Designing a minibinder for a Chloroflexota nucleoside deaminase

How can a small protein hold on to a surface crowded with charges of both signs? The site on this nucleoside deaminase from Chloroflexota is a helix bearing arginine, lysine, aspartate and glutamate, flanked by strands that mix further arginines with a hydrophobic side chain. All of these groups are at ease in water except the hydrophobic ones, so a binder must repay the cost of covering them.

Target sequence: MDQFMRAALDEAKRGGAQGGIPIGAVLVNEGRIVARGHNRRIQDSAPVMHGEINCLYNAGKTVDSFQGMAIYSTLMPCHMCAGAIIQFGITRVYAGESETFDEGRRMLERHGIEVVDMDLDEAKQLMRDFIAANPSQWNQDIGKE

Starting binder, 63 residues: QEYDASLYTKAELKEYADSFKELLKKLGEEVTVEAFRAFFGDYLTEIANKLLGEESLEDYLKQ

Folding the sequences together gives this model.
Amino acid sequence: MDQFMRAALDEAKRGGAQGGIPIGAVLVNEGRIVARGHNRRIQDSAPVMHGEINCLYNAGKTVDSFQGMAIYSTLMPCHMCAGAIIQFGITRVYAGESETFDEGRRMLERHGIEVVDMDLDEAKQLMRDFIAANPSQWNQDIGKE
Amino acid sequence: QEYDASLYTKAELKEYADSFKELLKKLGEEVTVEAFRAFFGDYLTEIANKLLGEESLEDYLKQ
């Protein structure tokens, strides 16, 4: 497994251990992890704090620009996170899976961002288990409730 | 499989362990290295063993 996607999955599991939605992300530049984060909707009562947004929030503490960097997310980004990725010049997106959710993919691709779906069973299983136990919280996070 | 411990800091590994300890204590489960490995996998467990140095992962989880 790609080591950066492994690190994103570790973040997803850390967030899940806190009772959160198990979605993690890492921001990568020149073979190094610049920042990491996980979905904080539940832990912080912060609906907009998706894994990708939390990752970029943390990155802003150490760097002023994300231009040309890559983001690894355990789940394909939503429209909100895709917008942030586009706005700040991130050029590559690696998704752990898109079975659970894939609504930001087309938006990213239309803006010339390289999108790789790694189609990982481990990433899918984390989300299947969470959704089975917490369907309403998941529907709220994707704007369907 | 090669483990790149340079992707993590000792402080980050302690945060992973602390989140896990809190989960298992809330569930009334014993906090062990075997449980940590089952939850996070071999990769993170071996990195934690490398980075905690004088403080073994087992000893840290029991604190």
């Amino acid at each position: 497994m790609d080591q950066f996607m492994r690190a994103a999955l570790d973040e997803a599991k850390r967030g899940g251990a806190q009772g959160g939605i198990p979605i993690g992300a890492v921001l990568v530049n020149e073979g190094r992890i610049v920042a990491r984060g996980h979905n904080r909707r539940i832990q912080d009562s912060a609906p907009v704090m998706h894994g990708e947004i939390n990752c970029l929030y943390n990155a802003g503490k150490t760097v002023d620009s994300f231009q040309g960097m890559a983001i690894y997310s355990t789940l394909m980004p939503c429209h909100m996170c895709a917008g942030a990725i586009i706005q700040f010049g991130i050029t590559r997106v690696y998704a752990g899976e898109s079975e659970t959710f894939d609504e930001g993919r087309r938006m990213l691709e239309r803006h010339g961002i390289e999108v790789v779906d790694m189609d990982l069973d481990e990433a899918k299983q984390l989300m299947r288990d969470f959704i089975a136990a917490n369907p309403s919280q998941w529907n709220q996070d994707i704007g369907k409730e | 499989q090669e483990y790149d411990a340079s992707l993590y800091t000792k402080a980050e590994l302690k945060e992973y362990a602390d989140s896990f300890k809190e989960l298992l204590k809330k569930l009334g489960e014993e906090v062990t290295v075997e449980a940590f490995r089952a939850f996070f996998g071999d990769y993170l467990t071996e990195i934690a063993n490398k980075l905690l140095g004088e403080e073994s992962l087992e000893d840290y989880l029991k604190q």

Every structure and outcome here is a computed prediction, with no experimental check. Swaps are always in the binder, and each mutant is built from and compared with the reference, the best design so far.

1. Is the D4->E mutant predicted to bind the target worse? Yes, worse. D4 lies in the binder's opening loop and only grazes target Q3. Glutamate keeps the charge and adds a methylene, yet the mutant cannot be placed confidently on the target. So faint a contact does not explain the loss, and D4 stays.

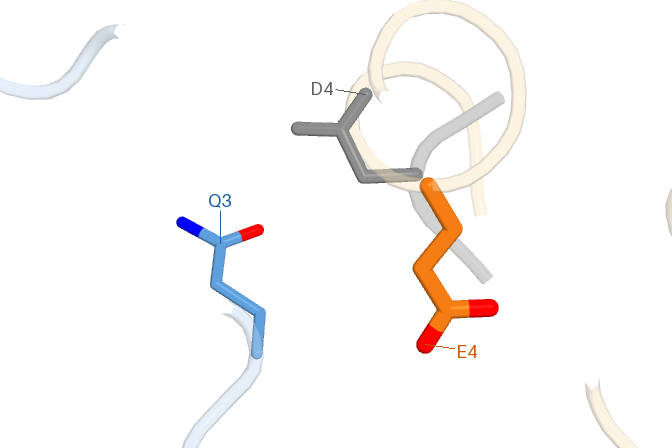
D4->E near target Q3, with the old side chain in gray, the new one in orange and target residues in blue. These views use one predicted model apiece and draw its polar contacts as dashes; the text goes by what most predictions agree on, which may be fewer bonds.

2. Does N49->Q/L52->F impair predicted binding? No, it is left about as it was. Both positions are in binder helix 3, and neither keeps up a contact with the target before or after. That probably explains why larger side chains are tolerated. The reference is unchanged.

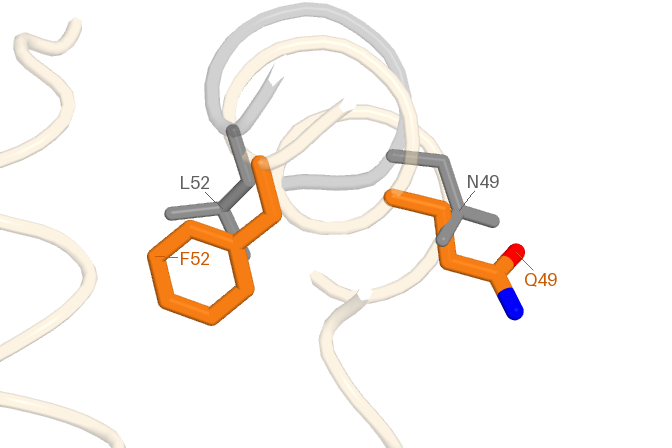
N49->Q/L52->F, with no target residue near enough to draw.

3. Does Y16->F compromise modelled recognition of the target? Yes, it does. From helix 1, Y16 lies against target D10, E11 and R14 and hydrogen-bonds to E11. Phenylalanine keeps the ring but lacks the hydroxyl, and the mutant's pose is uncertain. The likely cost is covering a carboxylate without offering it a partner. Y16 stays.

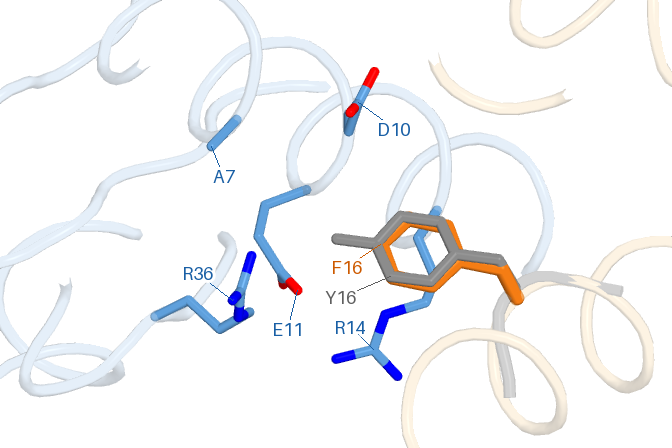
Y16->F beside target D10, E11 and R14.

4. Is the predicted effect of L7->V on affinity positive, negative or null? Negative. L7, in the opening loop, rests on target Q3 and I33 while its backbone hydrogen-bonds to target R36. With valine, no reliable arrangement emerges. The shorter, β-branched side chain may fit this patch less well, so leucine is kept.

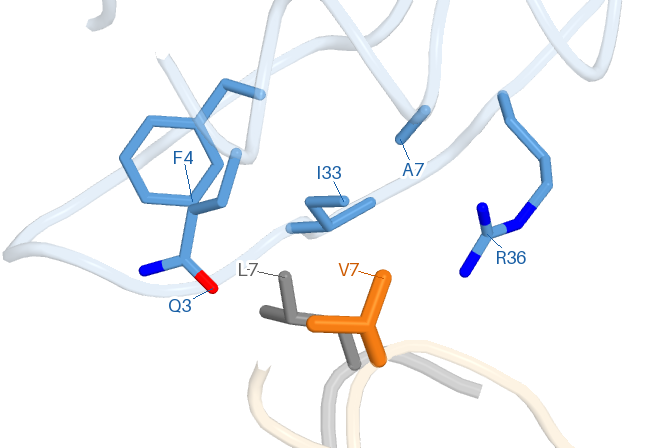
L7->V among target Q3, F4, I33 and R36.

5. Should the Y16->T mutant be expected to bind worse? Yes, far worse, and its position on the target is unresolved. Threonine has a hydroxyl, but is probably too short to reach target E11 or to cover D10 and R14. Taken with mutant 3, this suggests that both the ring and its hydroxyl matter. Y16 remains.

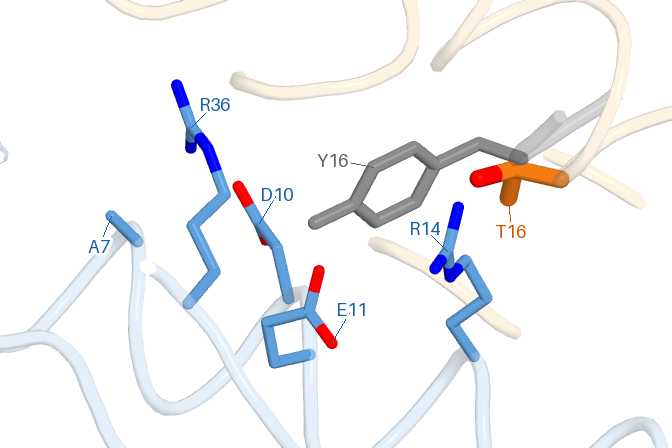
Y16->T facing target D10, E11 and R14.

6. Does L23->I weaken computed binding? Yes, binding is impaired. L23 in helix 1 meets target A17, a small nonpolar spot among polar neighbors. Isoleucine is just as hydrophobic, but yields no dependable pose. Branching closer to the backbone may spoil the fit or suit the helix less well. Leucine is retained.

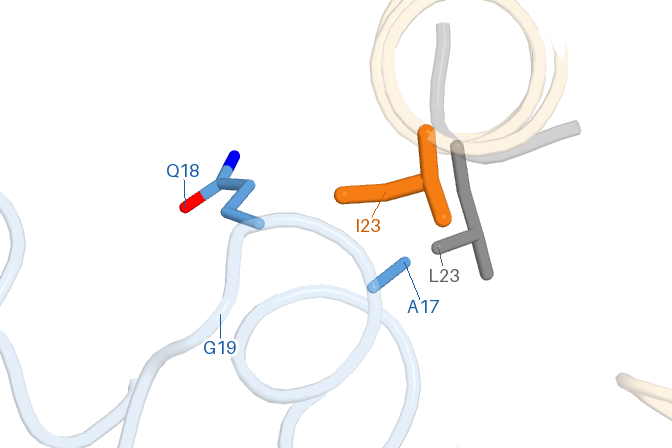
L23->I near target A17 and Q18.

7. Is recognition predicted to suffer with Q1->L/L44->V? Yes, severely. Q1, at the binder's tip, has no lasting target contact, whereas L44 in helix 3 presses against target D10. The mutant has no trustworthy placement. Shortening L44 is the more obvious suspect, but the swaps are not tested separately, and neither is kept.

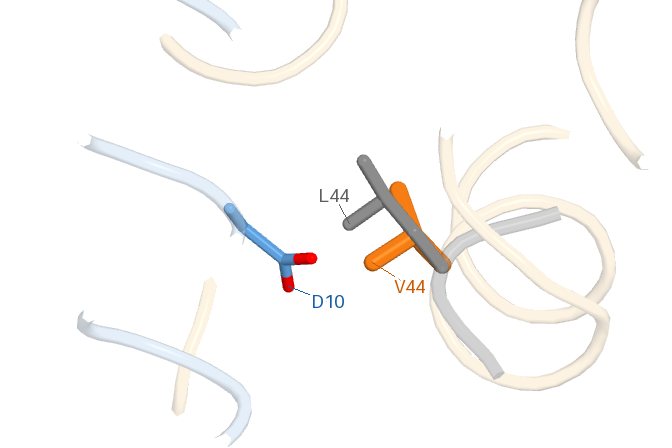
L44->V next to target D10.

8. Does E15->D/Y16->F raise predicted affinity, lower it or leave it alone? It lowers it. In helix 1, E15 forms a salt bridge with target R14 and Y16 hydrogen-bonds to target E11. The swaps shorten the acid and remove the hydroxyl, and the pose becomes doubtful. Y16->F is harmful by itself, so the aspartate's share is unclear. Both are dropped.

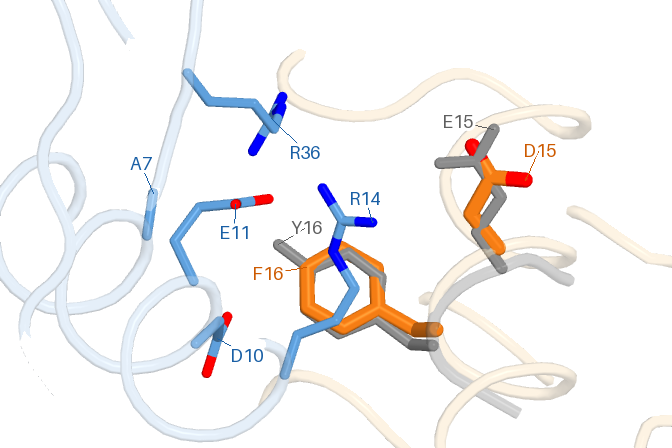
E15->D/Y16->F opposite target D10, E11 and R14.

9. Is the Y8->S mutant predicted to bind worse? Yes, much worse. From the opening loop, Y8 lies against target A7 and R36 and hydrogen-bonds to target D10. Serine gives up the broad ring that can sit along an arginine, which plausibly explains why no clear pose is found. Y8 stays.

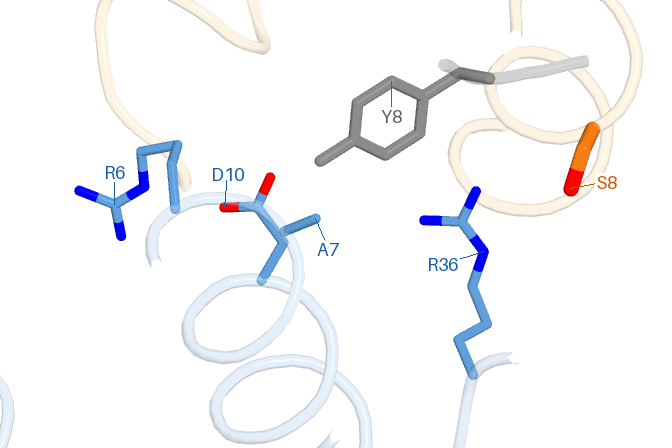
Y8->S, laid onto the earlier design's pose, near target A7, D10 and R36.

10. Does S19->Y impair modelled binding? Yes, greatly. S19 in helix 1 hydrogen-bonds to target Q18. With tyrosine, the binder cannot be positioned with confidence, perhaps because the two helices pass too close here to admit a ring. The swap is discarded.

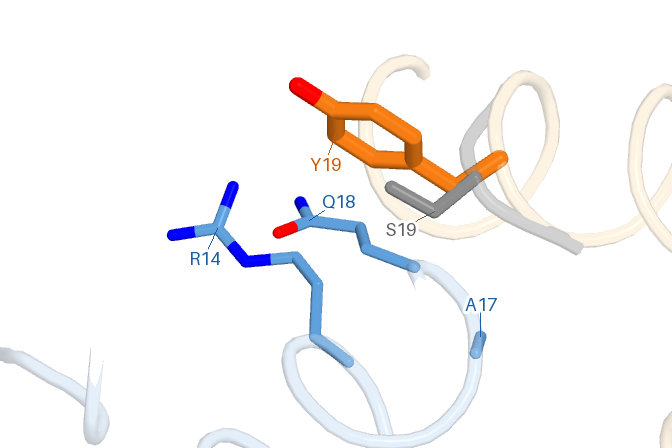
S19->Y facing target R14, A17 and Q18.

11. Does G41->D compromise predicted recognition? No, recognition improves. G41, in the loop between helices 2 and 3, makes no regular target contact. Aspartate lies against target R6 and forms a salt bridge with it, though it also comes near the like charge of target D10. Binder F40 gains contact with D10, while binder Y8 loses its hydrogen bond there. The new charge pair seems to outweigh the costs, and this mutant becomes the reference.

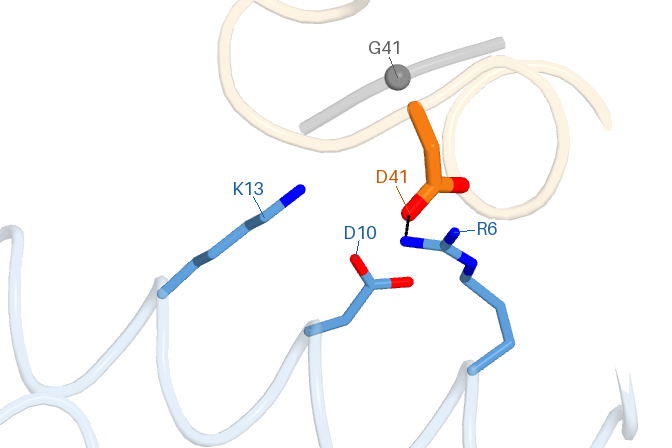
G41->D among target R6, D10 and K13.

12. Is the computed effect of S19->A on affinity positive, negative or null? Positive. The hydrogen bond to target Q18 goes, and alanine settles against target R14 instead. Binder F39 also loses its backbone hydrogen bond to target K13. An exposed hydrogen bond may be worth less than a small, snug, helix-favoring residue, a reading that also fits mutant 10. A19 is carried forward.

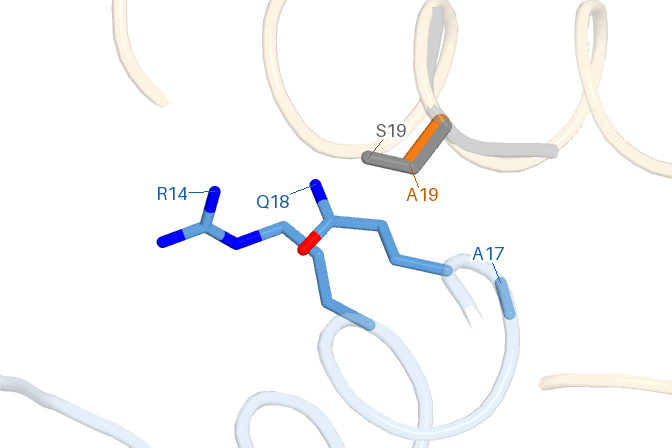
S19->A beside target R14, A17 and Q18.

13. Is the F39->R/D41->Y mutant expected to bind worse? Yes, far worse, with no convincing pose. F39 in helix 2 covers target K13 and A17, and D41 pairs with target R6. The swaps put a positive charge near the lysine and remove the acid facing the arginine. Either could be responsible, and neither is kept.

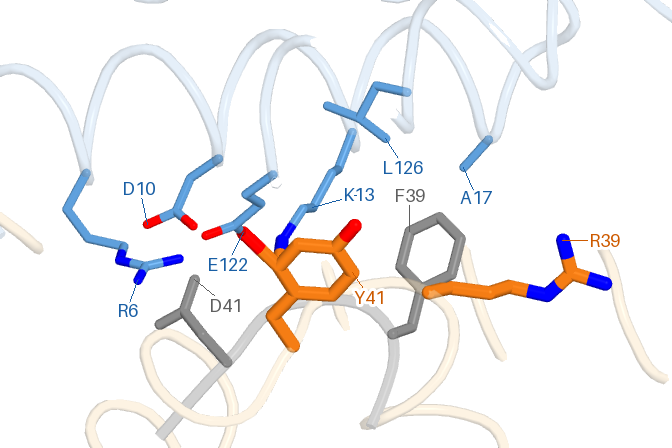
F39->R/D41->Y near target R6, K13 and A17.

14. Does L24->Q/F40->Y impair predicted binding? No, it improves it. Position 24 in helix 1 stays clear of the target. In helix 2, tyrosine does what phenylalanine does, lying against target D10, K13 and R14 with a backbone hydrogen bond to K13. A hydroxyl may suit these charged surroundings, but the contacts do not account for the gain or assign it to one swap. Both enter the reference.

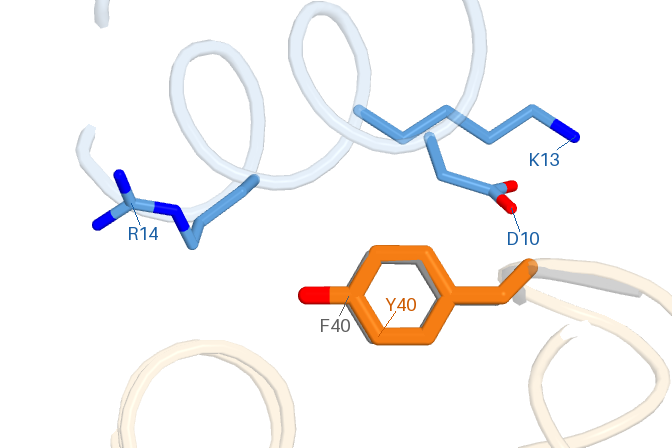
F40->Y against target D10, K13 and R14.

15. Does Y8->H compromise modelled recognition? Yes, badly. In the reference, Y8 leans on target R36, and histidine trades that packing for a hydrogen bond. Other binder contacts vanish too: the hydrogen bond from S6 to target R32, and the packing of L7 on target F4 and A19 on target R14. As with serine, a smaller polar residue seems unable to replace tyrosine's broad face. Y8 is retained.

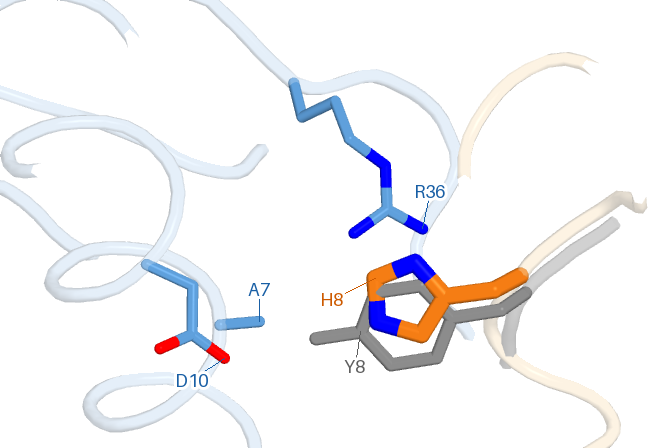
Y8->H near target A7, D10 and R36.

16. Is the predicted effect of L13->I/N49->I on affinity favorable, unfavorable or null? Favorable. Neither position, in helices 1 and 3 respectively, holds a target contact before or after, but binder D41 gains a salt bridge with target K13. The swaps may act indirectly by adjusting how the binder's helices sit, though their separate roles are unknown. This mutant becomes the reference.

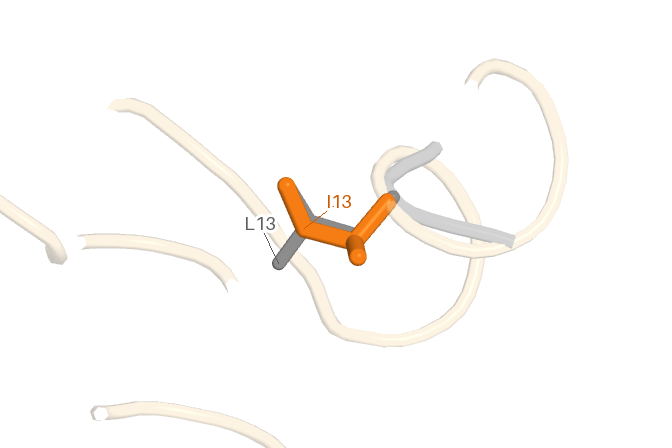
L13->I, with no target residue within drawing range.

17. Is the L7->W/E15->K mutant predicted to bind worse? Yes, by a wide margin. Tryptophan keeps leucine's contacts with target Q3, F4, I33 and R36 and adds target A7. E15 by now only brushes target R14, and lysine makes no sustained contact. Binder A19 loses its packing on R14, and binder D41 its salt bridge to target K13. The bulky ring may shift the binder, or the lysine may repel R14, but the two cannot be separated. Neither is adopted.

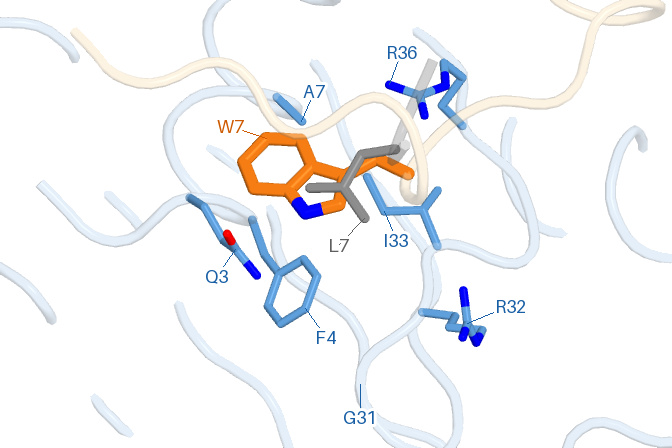
L7->W among target Q3, F4, A7, I33 and R36.

The best design is mutant 16, which carries L13->I/S19->A/L24->Q/F40->Y/G41->D/N49->I. It is predicted to bind far better than the starting design, and its interface is modelled with confidence.

Final binder: QEYDASLYTKAEIKEYADAFKELQKKLGEEVTVEAFRAFYDDYLTEIAIKLLGEESLEDYLKQ

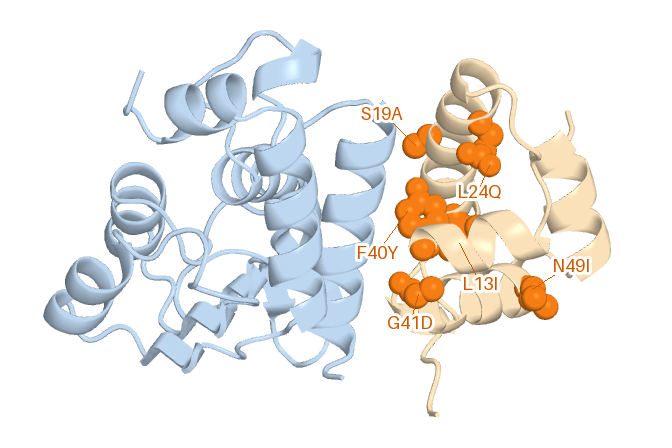
The final complex, with the target in pale blue, the binder in pale orange and side chains that differ from the start as orange spheres.

What, then, does this target want? On the strand side, the predictions favor leucine at binder position 7, against target Q3, F4 and I33, and tyrosine at 8, against target R36, which also pairs with binder E12. Along the target's helix, they favor tyrosine at 16 to hydrogen-bond with target E11, a small alanine at 19 against target R14, and leucine at 23 against target A17.

From the binder's other helices, aromatic rings at 39 and 40 cover target K13, while Y43 and L44 meet target R6 and D10 respectively. Between them, the predictions favor an acid at binder position 41 that reaches both R6 and K13, despite the nearby target acids D10 and E122.

They disfavor replacing the tyrosines at 8 and 16, β-branching at 7 or 23, bulk at 19 and lengthening D4. Less certainly, since these come only from paired swaps, they disfavor shortening L44, enlarging L7 and placing positive charges at binder positions 15 and 39, opposite the target's own.